# Nanobody design against an antiterminator Q family protein

Target, an antiterminator Q family protein from Gilliamella: MIETKVLLKMWSNSIIASGLPNASRPTIYNAPIANRQYLLDEEVERIERAMTDLFNDSPERHSLVKSAYIHKKSCSSIAKIVNCRTDKITLMLSEAEFFIRGRVIDYFKNR

Starting nanobody, numbered sequentially along the chain: QVQLQESGGGLVQPGGSLRLSCAASGLIFSYNPMGWFRQAPGKEREFVAMIGSSGVYTDYADSVKGRFTISRDNGKNTVYLQMDSLKPEDTAVYYCAAETDPLYRGNYRQRRFSWGQGTQVTVSS

A model of the two together, with the target as the first chain:
């Protein structure tokens, strides 16, 4: 399986692209995931299921994944906004990424 | 500030159909899952349906599966609820919901929804 950070970046690319006009949206080819910048619809669905599970387990960590990957905020920027140490945010984000990996590894490991 | 405006409610006979719309502003719409909840008189607000940011992932309450369809148009900042085969027990105020900014006022410890004012759906003979 590719690294979870790379997978979540591809997921964020796909979410952001979904807000573009159809003519501006990238064409997504069904190629090995390592050769793509965007996820296929079924891959997006698997990540969104894992995100729903993350929310039910830890709303805090869910918020951090959205802030870091969708809103492109650094851990230090997030820490300032929530008045928290940066190393705590880094650890919590790593925990969230590990959680998501566990939910999707069976789907993505051979892709 | 996030603002959600529902429309499309009304009075309909059992077995009829309605399509609810919710126009959203004050947020980057495509970044946020959207949902519909409902509240009948004397009852707590209950989940009806949700749709993921891209429109691919959906989930429904068991009581509406197969009858209701949630959808979204990210180009129009609008989420829809198509309600078919309506029953008297579907009578309620229907609320559109959007996730609040995950870091709103520094509060990342609790996921909160922004809510619309609601639209009344009445199913009666």
């Amino acid at each position: 399986m590719i690294e979870t950070k790379v997978l979540l970046k591809m997921w964020s690319n796909s979410i952001i692209a979904s807000g573009l006009p159809n003519a501006s949206r990238p064409t997504i080819y069904n190629a090995p995931i390592a050769n793509r910048q965007y996820l296929l619809d079924e891959e997006v669905e698997r990540i969104e299921r894992a995100m729903t599970d993350l929310f039910n387990d830890s709303p805090e960590r869910h918020s951090l994944v959205k802030s870091a990957y969708i809103h492109k905020k650094s851990c230090s920027s997030i820490a300032k906004i929530v008045n928290c140490r940066t190393d705590k945010i880094t650890l919590m984000l790593s925990e969230a990424e590990f959680f998501i990996r566990g939910r999707v590894i069976d789907y993505f490991k051979n892709r | 500030q996030v603002q959600l405006q529902e429309s499309g409610g009304g009075l309909v006979q059992p077995g009829g159909s309605l399509r609810l719309s919710c126009a959203a502003s004050g947020l980057i719409f495509s970044y946020n899952p959207m949902g519909w909840f409902r509240q009948a008189p004397g009852k707590e607000r209950e989940f009806v349906a949700m749709i993921g940011s891209s429109g691919v992932y959906t989930d429904y309450a068991d009581s509406v599966k197969g009858r209701f369809t949630i959808s979204r148009d990210n180009g129009k900042n609008t989420v829809y609820l198509q309600m078919d085969s309506l029953k008297p027990e579907d009578t309620a105020v229907y609320y559109c919901a959007a996730e609040t900014d995950p870091l709103y006022r520094g509060n990342y410890r609790q996921r909160r929804f922004s809510w619309g004012q609601g639209t009344q759906v009445t199913v009666s003979s």

All structures and binding outcomes here are computed predictions, not experimental measurements.

## S30T/Y57W/R111Y

The starting nanobody is the first parent, meaning the best design so far. Its Ser30 (CDR1) grazes target Ile15, Ser18 and Gly19, Tyr57 (CDR2) lies on target Glu45, Glu48 and Arg49, and Arg111 (CDR3) rests against target Phe55 and Pro59.

The variant ranks far worse and is dropped. It has no reliable modelled pose, so contacts cannot show which mutation is responsible.

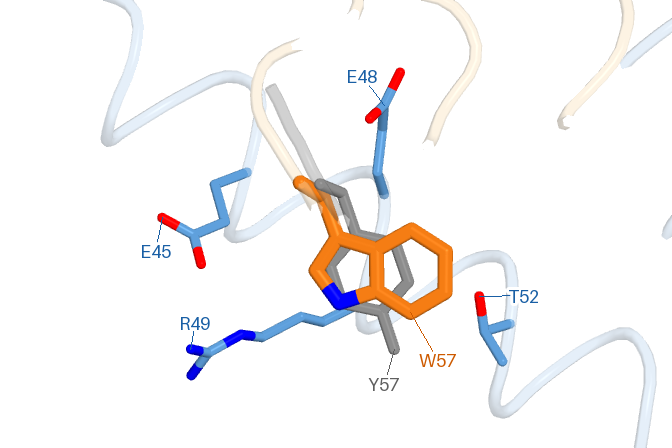
Y57W beside target Glu45, Glu48, Arg49 and Thr52, with the old side chain gray, the new one orange and target residues blue. The close-ups each come from a single predicted structure, whose polar contacts are dashed; only those that persist from model to model count as bonds in the text.

## L103K/Y108F

In CDR3, Leu103 contacts target Ser67, Lys73, Ile78 and Ile81, while Tyr108 contacts target Glu60, Leu64 and Val82.

The pair is predicted to be strongly deleterious, and the binder cannot be placed with confidence. A charged lysine may suit the two target isoleucines poorly, although the lost tyrosine hydroxyl could also matter.

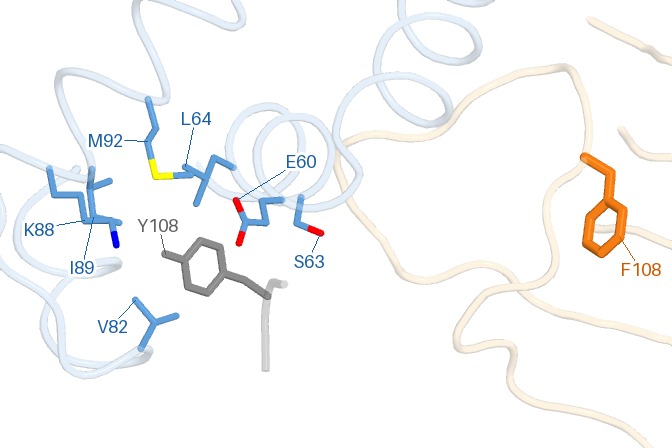
Y108F laid onto the parent's pose, near target Glu60, Leu64 and Val82.

## Y31E/S54I/Y108K

Tyr31 (CDR1) sits against target Ile16, Ile70 and His71. Ser54 (CDR2) only brushes target Ile15, Ser18, Val44 and Glu48, and binder Tyr108 meets target Glu60, Leu64 and Val82.

This variant underperforms in silico. It adopts a different pose, with Ile54 against target Glu60, Cys84, Lys88 and Met92 and a backbone hydrogen bond to Glu60. Binder Glu31 hardly reaches target Lys88, and Lys108 has no stable partner. Trading two aromatic rings for charges probably undermines the original placement.

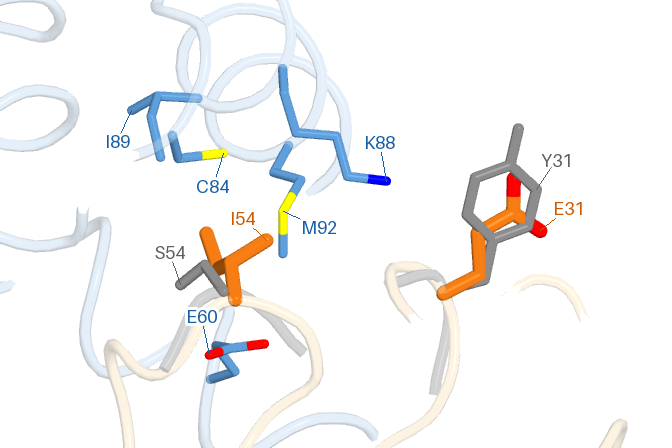
S54I and Y31E with the parent laid onto the new pose, near target Glu60, Cys84, Lys88 and Met92.

## R109I

Arg109 (CDR3) forms a salt bridge with target Glu60 but also lies near the positive charge of target Lys88.

The mutation is predicted to be neutral, and the parent stays. Ile109 makes no lasting contact, and binder Arg112 replaces Arg111 on target Phe55. Losing an attraction and a repulsion together may roughly cancel out.

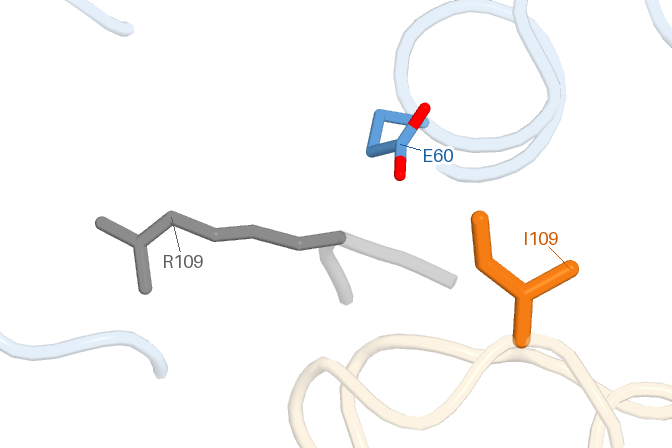
R109I and target Glu60, with the parent laid onto the new pose.

## S30T

This mutation adds a methyl group to binder Ser30, which lightly touches target Ile15, Ser18 and Gly19.

The variant ranks worse. Thr30 makes the same faint contacts, and binder Glu99 gains a backbone hydrogen bond to target Lys66, so the contacts do not explain the decline.

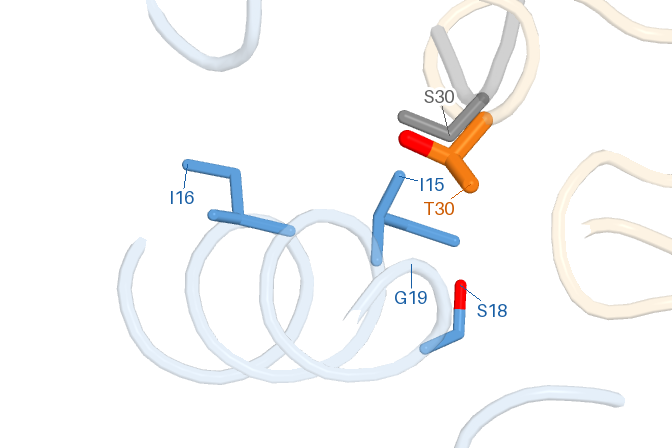
S30T beside target Ile15, Ile16, Ser18 and Gly19.

## V56L/P102Q

Val56 (CDR2) rests on target Asp41 and Glu45, and Pro102 (CDR3) on target Ser63.

The modelled interface improves, and this variant becomes the parent. Leu56 keeps both contacts and also reaches target Val44, while Gln102 has no steady partner. Binder Tyr57 gains a backbone hydrogen bond to target Glu48, and binder Asp101 gains a salt bridge to target Lys66 and a hydrogen bond to His71. Binder Asn74 and Leu103 lose some contacts. Leucine may cover the target helix better, or removing proline may let CDR3 resettle; the two effects are not separated.

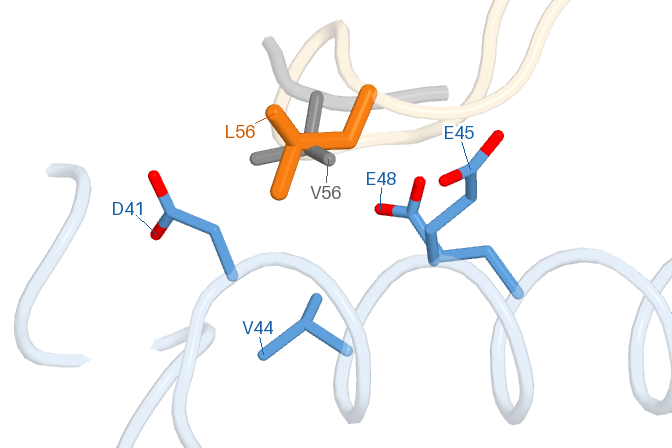
V56L beside target Asp41, Val44, Glu45 and Glu48.

## L56F/L103F

Two binder leucines become aromatic. Leu56 contacts target Asp41, Val44 and Glu45, and Leu103 now contacts target Ser63, Ile78, Ile81 and Val82.

The pair is predicted to be very harmful. Phe56 keeps the same neighbours, whereas Phe103 leaves the two target isoleucines and picks up Glu60 and Leu64. The combined bulk may disturb how the loops sit, but neither ring can be blamed alone.

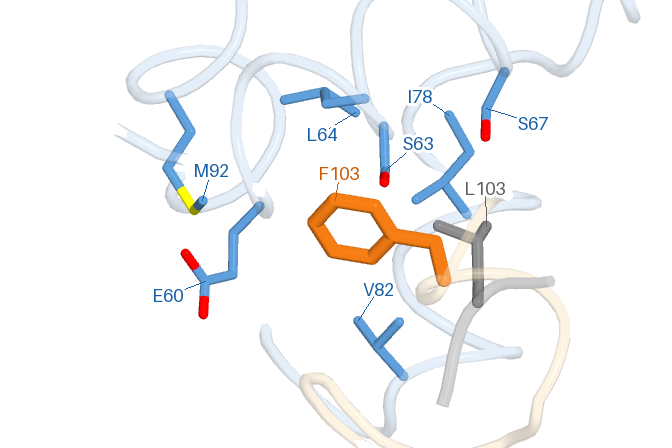
L103F among target Glu60, Ser63, Leu64 and Val82.

## Y57G/D101L

Binder Tyr57 spans target Glu45, Glu48, Arg49 and Thr52, with a backbone hydrogen bond to Glu48. Asp101 (CDR3) bonds to target Lys66 and His71.

The variant ranks far below the parent, and no dependable pose emerges. The likely cost is removing a broad packing surface and a charge pair at once.

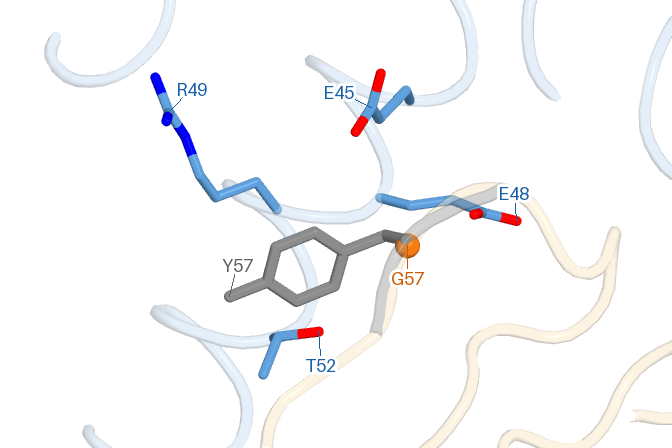
Y57G laid onto the parent's pose, beside target Glu45, Glu48, Arg49 and Thr52.

## N32S/F113N

Asn32 (CDR1) hydrogen-bonds to target Lys66, and Phe113 (CDR3) lies against target Phe55.

The modelled interface deteriorates sharply. Both replacements only skim their partners, and binder Tyr57 loses its backbone bond to target Glu48. Serine may be too short, and polar asparagine is probably a poor substitute for a ring beside Phe55.

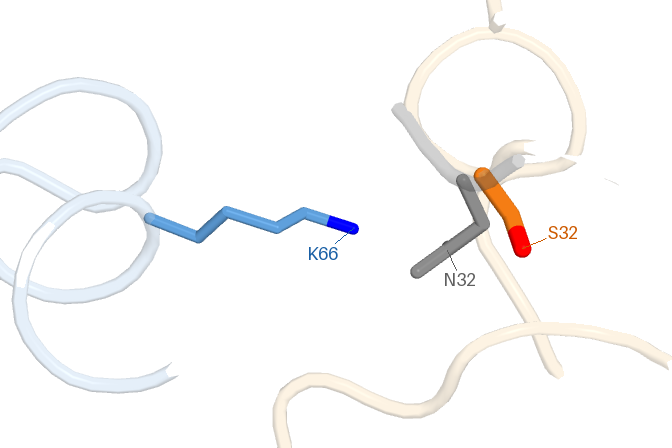
N32S beside target Lys66.

## E99D/D101H/R105G

All three sites are in CDR3. Glu99 touches target Phe55 and hydrogen-bonds to His62, Asp101 engages target Lys66 and His71, and Arg105 leans on target Asn83.

In silico, the variant underperforms by a wide margin. Asp99 makes a backbone hydrogen bond to target Lys66, His101 moves to target Pro59 and Ser63, and Gly105 grazes target Ile81 and Val82. The backbone bond from binder Tyr57 to target Glu48 disappears. Losing the Lys66 salt bridge without a replacement may contribute, as may a looser loop.

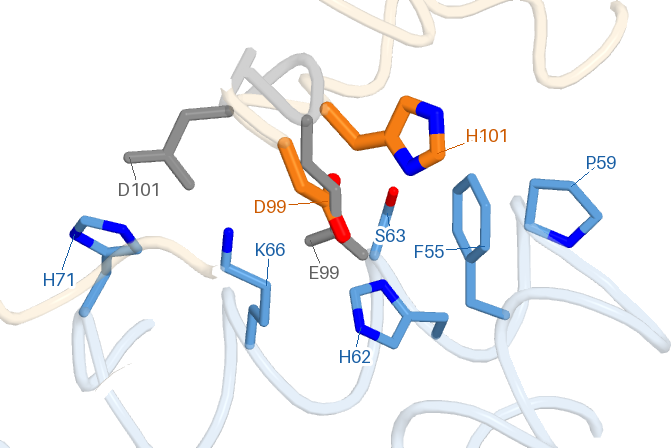
E99D and D101H with target Phe55, Pro59, His62, Ser63, Lys66 and His71.

## Y31E/L103K/G106M

Binder Tyr31 contacts target Ile16, Ile70 and His71, and binder Leu103 contacts target Ser63, Ile78, Ile81 and Val82. Gly106 (CDR3) shares a backbone-to-backbone hydrogen bond with target Val82.

The combination is predicted to be highly deleterious and yields no trustworthy pose. Charges facing two largely nonpolar patches are a plausible cause, and methionine may also restrict the backbone.

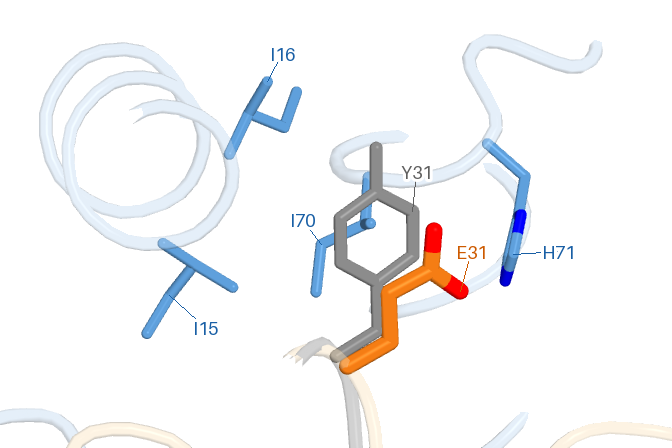
Y31E laid onto the parent's pose, near target Ile15, Ile16, Ile70 and His71.

## Y31N/L56Y

Binder Tyr31, on target Ile16, Ile70 and His71, becomes a small neutral amide. Binder Leu56, on target Asp41, Val44 and Glu45, becomes aromatic.

This variant ranks far worse, with its placement left uncertain. It fits a preference for tyrosine at 31 and an aliphatic residue at 56, though it isolates neither.

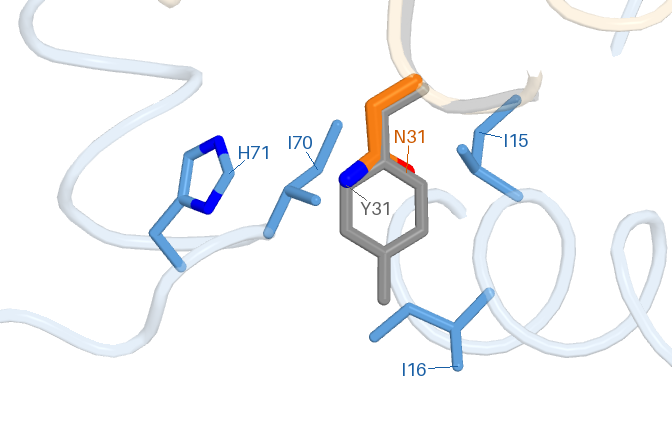
Y31N laid onto the parent's pose, near target Ile15, Ile16, Ile70 and His71.

## G55A

Gly55 (CDR2) makes only glancing contact with target Glu48.

Adding one methyl group is predicted to be very harmful. Ala55 has no stable target contact, and binder Tyr57 loses its backbone hydrogen bond to target Glu48. Glycine permits backbone angles that alanine disfavors, so it may shape the turn that positions its neighbours.

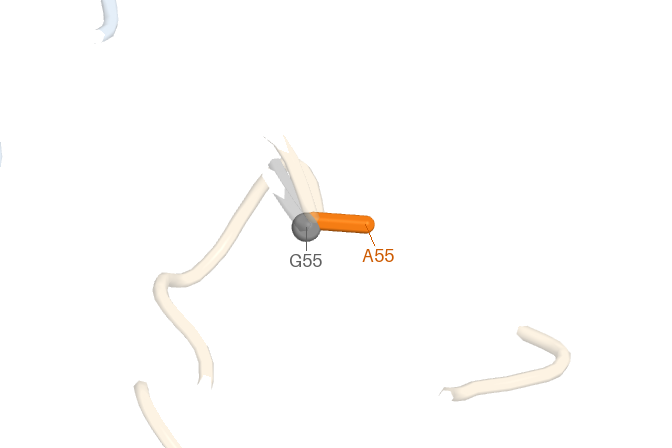
G55A, with no target residue close enough to be drawn.

## S30T/R105Y

Binder Ser30 skims target Ile15, Ser18 and Gly19, while binder Arg105 contacts target Asn83.

The modelled interface deteriorates. Yet Thr30 settles on target Gly19, and Tyr105 reaches target Glu60, Val82, Cys84, Lys88 and Met92, hydrogen-bonding to Lys88. These gains do not explain the result, but S30T ranks worse alone in the earlier parent and may carry that cost here.

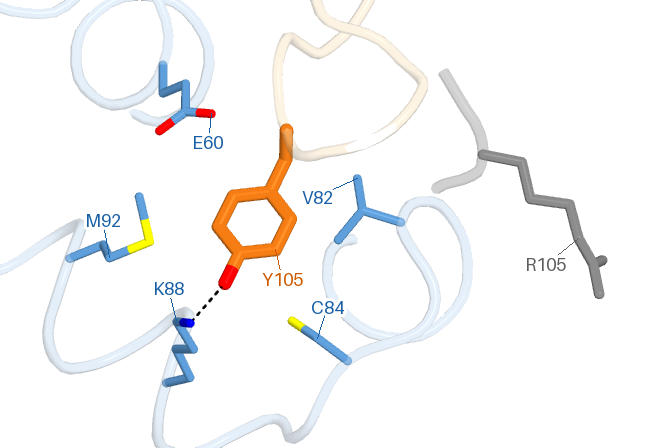
R105Y with the parent laid onto the new pose, near target Glu60, Val82, Lys88 and Met92.

## S53P/E99D/Q102V

Ser53 (CDR2) makes a backbone hydrogen bond to target Glu48. Binder Glu99 contacts target Phe55 and His62, and binder Gln102 has no steady partner.

The variant outperforms the parent in silico and replaces it. Pro53 lies against target Ile15 and Glu48, and Val102 makes no lasting contact. Asp99 stays on target Phe55 and forms a salt bridge and a backbone hydrogen bond with Lys66. Meanwhile, binder Asp101 releases target Lys66 and His71, and binder Tyr57 loses its backbone bond to target Glu48, which is evidently dispensable here. Proline may stiffen CDR2 while Asp99 takes over the charge pair, but the credit belongs to the set.

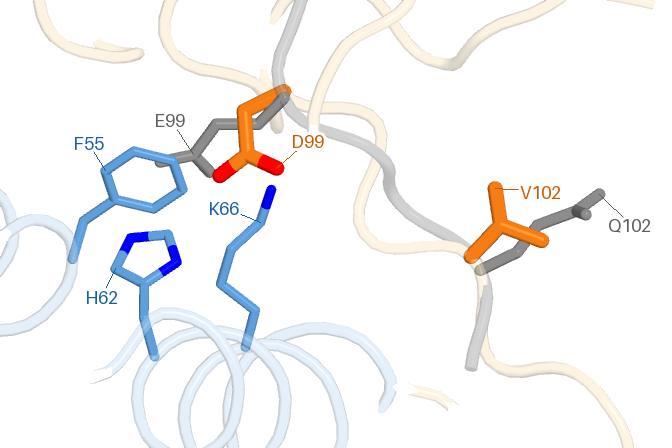
E99D and Q102V with target Phe55, His62 and Lys66.

## P33I

Pro33 (CDR1) scarcely reaches target Lys66.

The mutation is predicted to be beneficial and is carried forward. Ile33 fits against target Phe55 and His62, probably supplying nonpolar surface that proline cannot present to these rings. Binder Tyr31 adds contact with target Ile15 and a backbone hydrogen bond to Lys66, and binder Val102 reaches target Pro59. In exchange, binder Asn32 and Asp99 lose hydrogen bonds to Lys66, and binder Pro53 leaves Ile15.

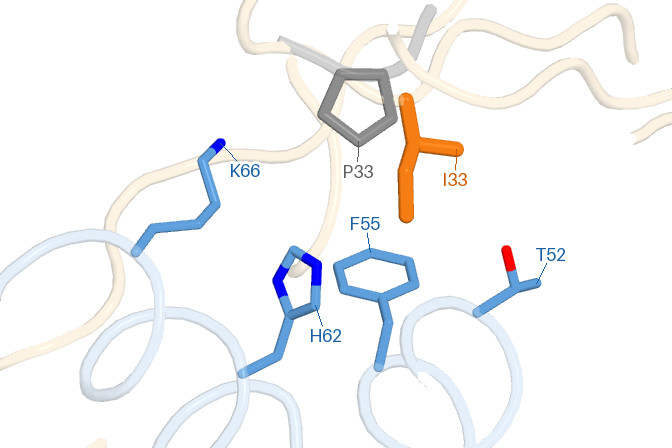
P33I beside target Thr52, Phe55, His62 and Lys66.

## M50Y/P53L/L103F

In CDR2, Met50 brushes target Thr52 and Pro53 rests on target Glu48. Binder Leu103 now contacts target Ser63, Leu64 and Val82.

The set is predicted to be harmless but no better, so the parent is kept. Tyr50 meets target Thr52 and hydrogen-bonds to Asn56. Leu53 reaches target Trp11 and Ile15, with a backbone bond to Glu48. Phe103 adds target Glu60, Ile78, Ile89 and Met92, plus backbone bonds to Ser63 and Ser67. Binder Val102 loses target Pro59 and Glu60, which may offset the gains. Phenylalanine at 103 thus appears tolerable in some settings.

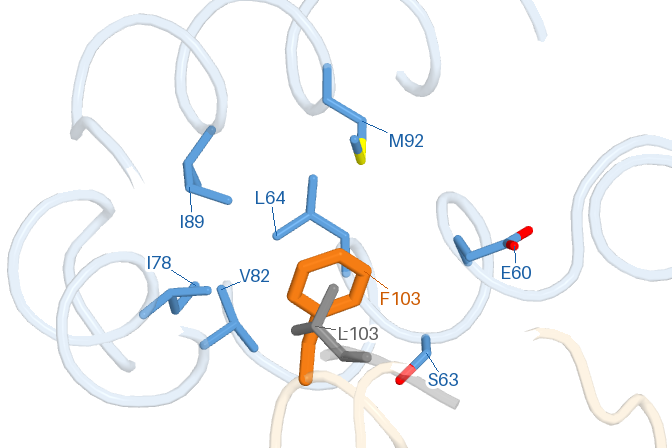
L103F among target Glu60, Leu64, Ile78, Val82, Ile89 and Met92.

## I33V/R105W

Binder Ile33 contacts target Phe55 and His62, while binder Arg105 has no stable target contact in this parent.

The pair ranks worse. Val33 only grazes target His62, and Trp105 spreads over target Glu60, Val82, Ile89 and Met92. Binder Val102 leaves target Pro59 and Glu60, and binder Leu103 leaves target Leu64. Valine is probably too short to reach Phe55, and tryptophan may pull CDR3 out of place.

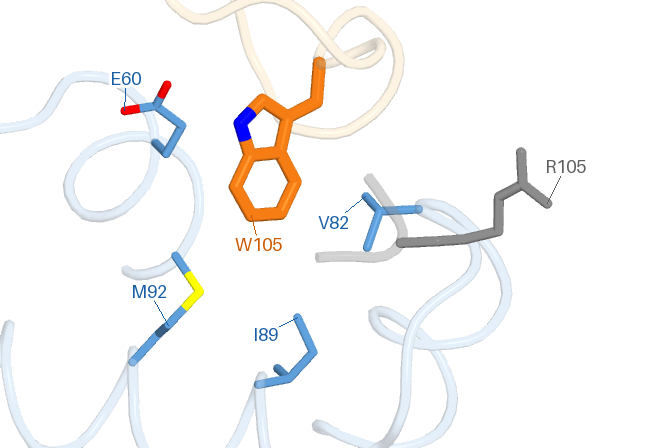
R105W with the parent laid onto the new pose, near target Glu60, Val82, Ile89 and Met92.

## L56R/V102P/F113W

Binder Leu56 lies on target Asp41, Val44 and Glu45. In CDR3, Val102 contacts target Pro59 and Glu60 and makes a backbone hydrogen bond to Ser63, while Phe113 meets target Phe55.

Together the mutations are predicted to be deleterious. Arg56 keeps its neighbours and adds a salt bridge to target Asp41, and Trp113 stays on Phe55, but Pro102 retains only a faint touch on Ser63. Proline lacks a backbone NH and restricts the loop, so losses there may outweigh the new charge pair.

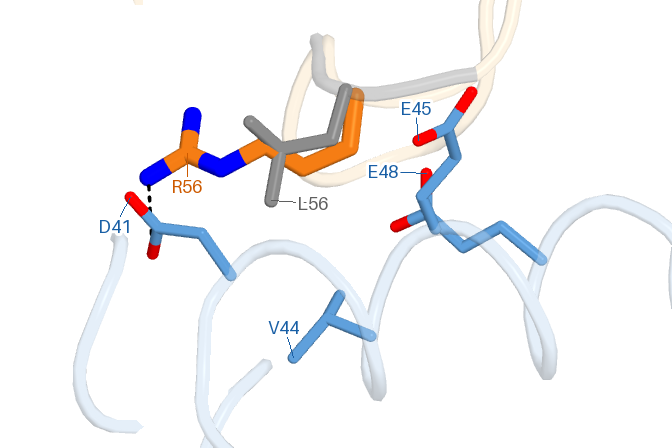
L56R beside target Asp41, Val44, Glu45 and Glu48.

## P33I/S53P/V56L/E99D/P102V

The best design overall is the parent established by P33I. It ranks far better than the start, and its interface is predicted with confidence.

Final sequence: QVQLQESGGGLVQPGGSLRLSCAASGLIFSYNIMGWFRQAPGKEREFVAMIGPSGLYTDYADSVKGRFTISRDNGKNTVYLQMDSLKPEDTAVYYCAADTDVLYRGNYRQRRFSWGQGTQVTVSS

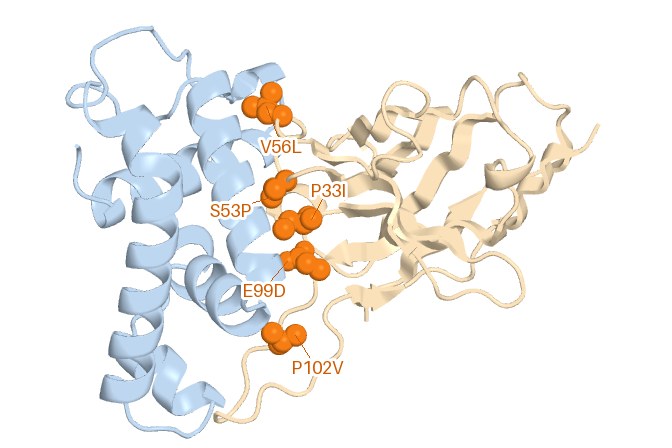
The final complex, with the target pale blue, the binder pale orange and side chains that differ from the start as orange spheres.

## What the target wants from a binder

The predictions favor nonpolar packing from all three loops onto the target's helices. In CDR1, this means aromatic Tyr31 against target Ile15, Ile16, Ile70 and His71, and aliphatic Ile33 against target Phe55 and His62. P33I is the only gain traced to a single mutation. In CDR2, they favor Pro53 and Ser54 at target Glu48, glycine at 55, leucine at 56 reaching target Val44, and the Tyr57 ring across target Glu45, Glu48, Arg49 and Thr52.

In CDR3, the favored designs pair an acidic side chain, finally Asp99, with target Lys66. Aliphatic Val102 and Leu103 cover target Pro59, Glu60, Ser63, Leu64 and Val82, while binder Tyr108 touches Glu60 and binder Arg112 and Phe113 meet target Phe55.

The predictions disfavor S30T and G55A individually. With less certainty, because the mutations come in groups, they also disfavor charged or small polar residues at 31, lysine at 103, aromatics at 56 or 105, and loss of the ring at 57 or 113. Extra contacts or a new salt bridge do not by themselves make a design rank better.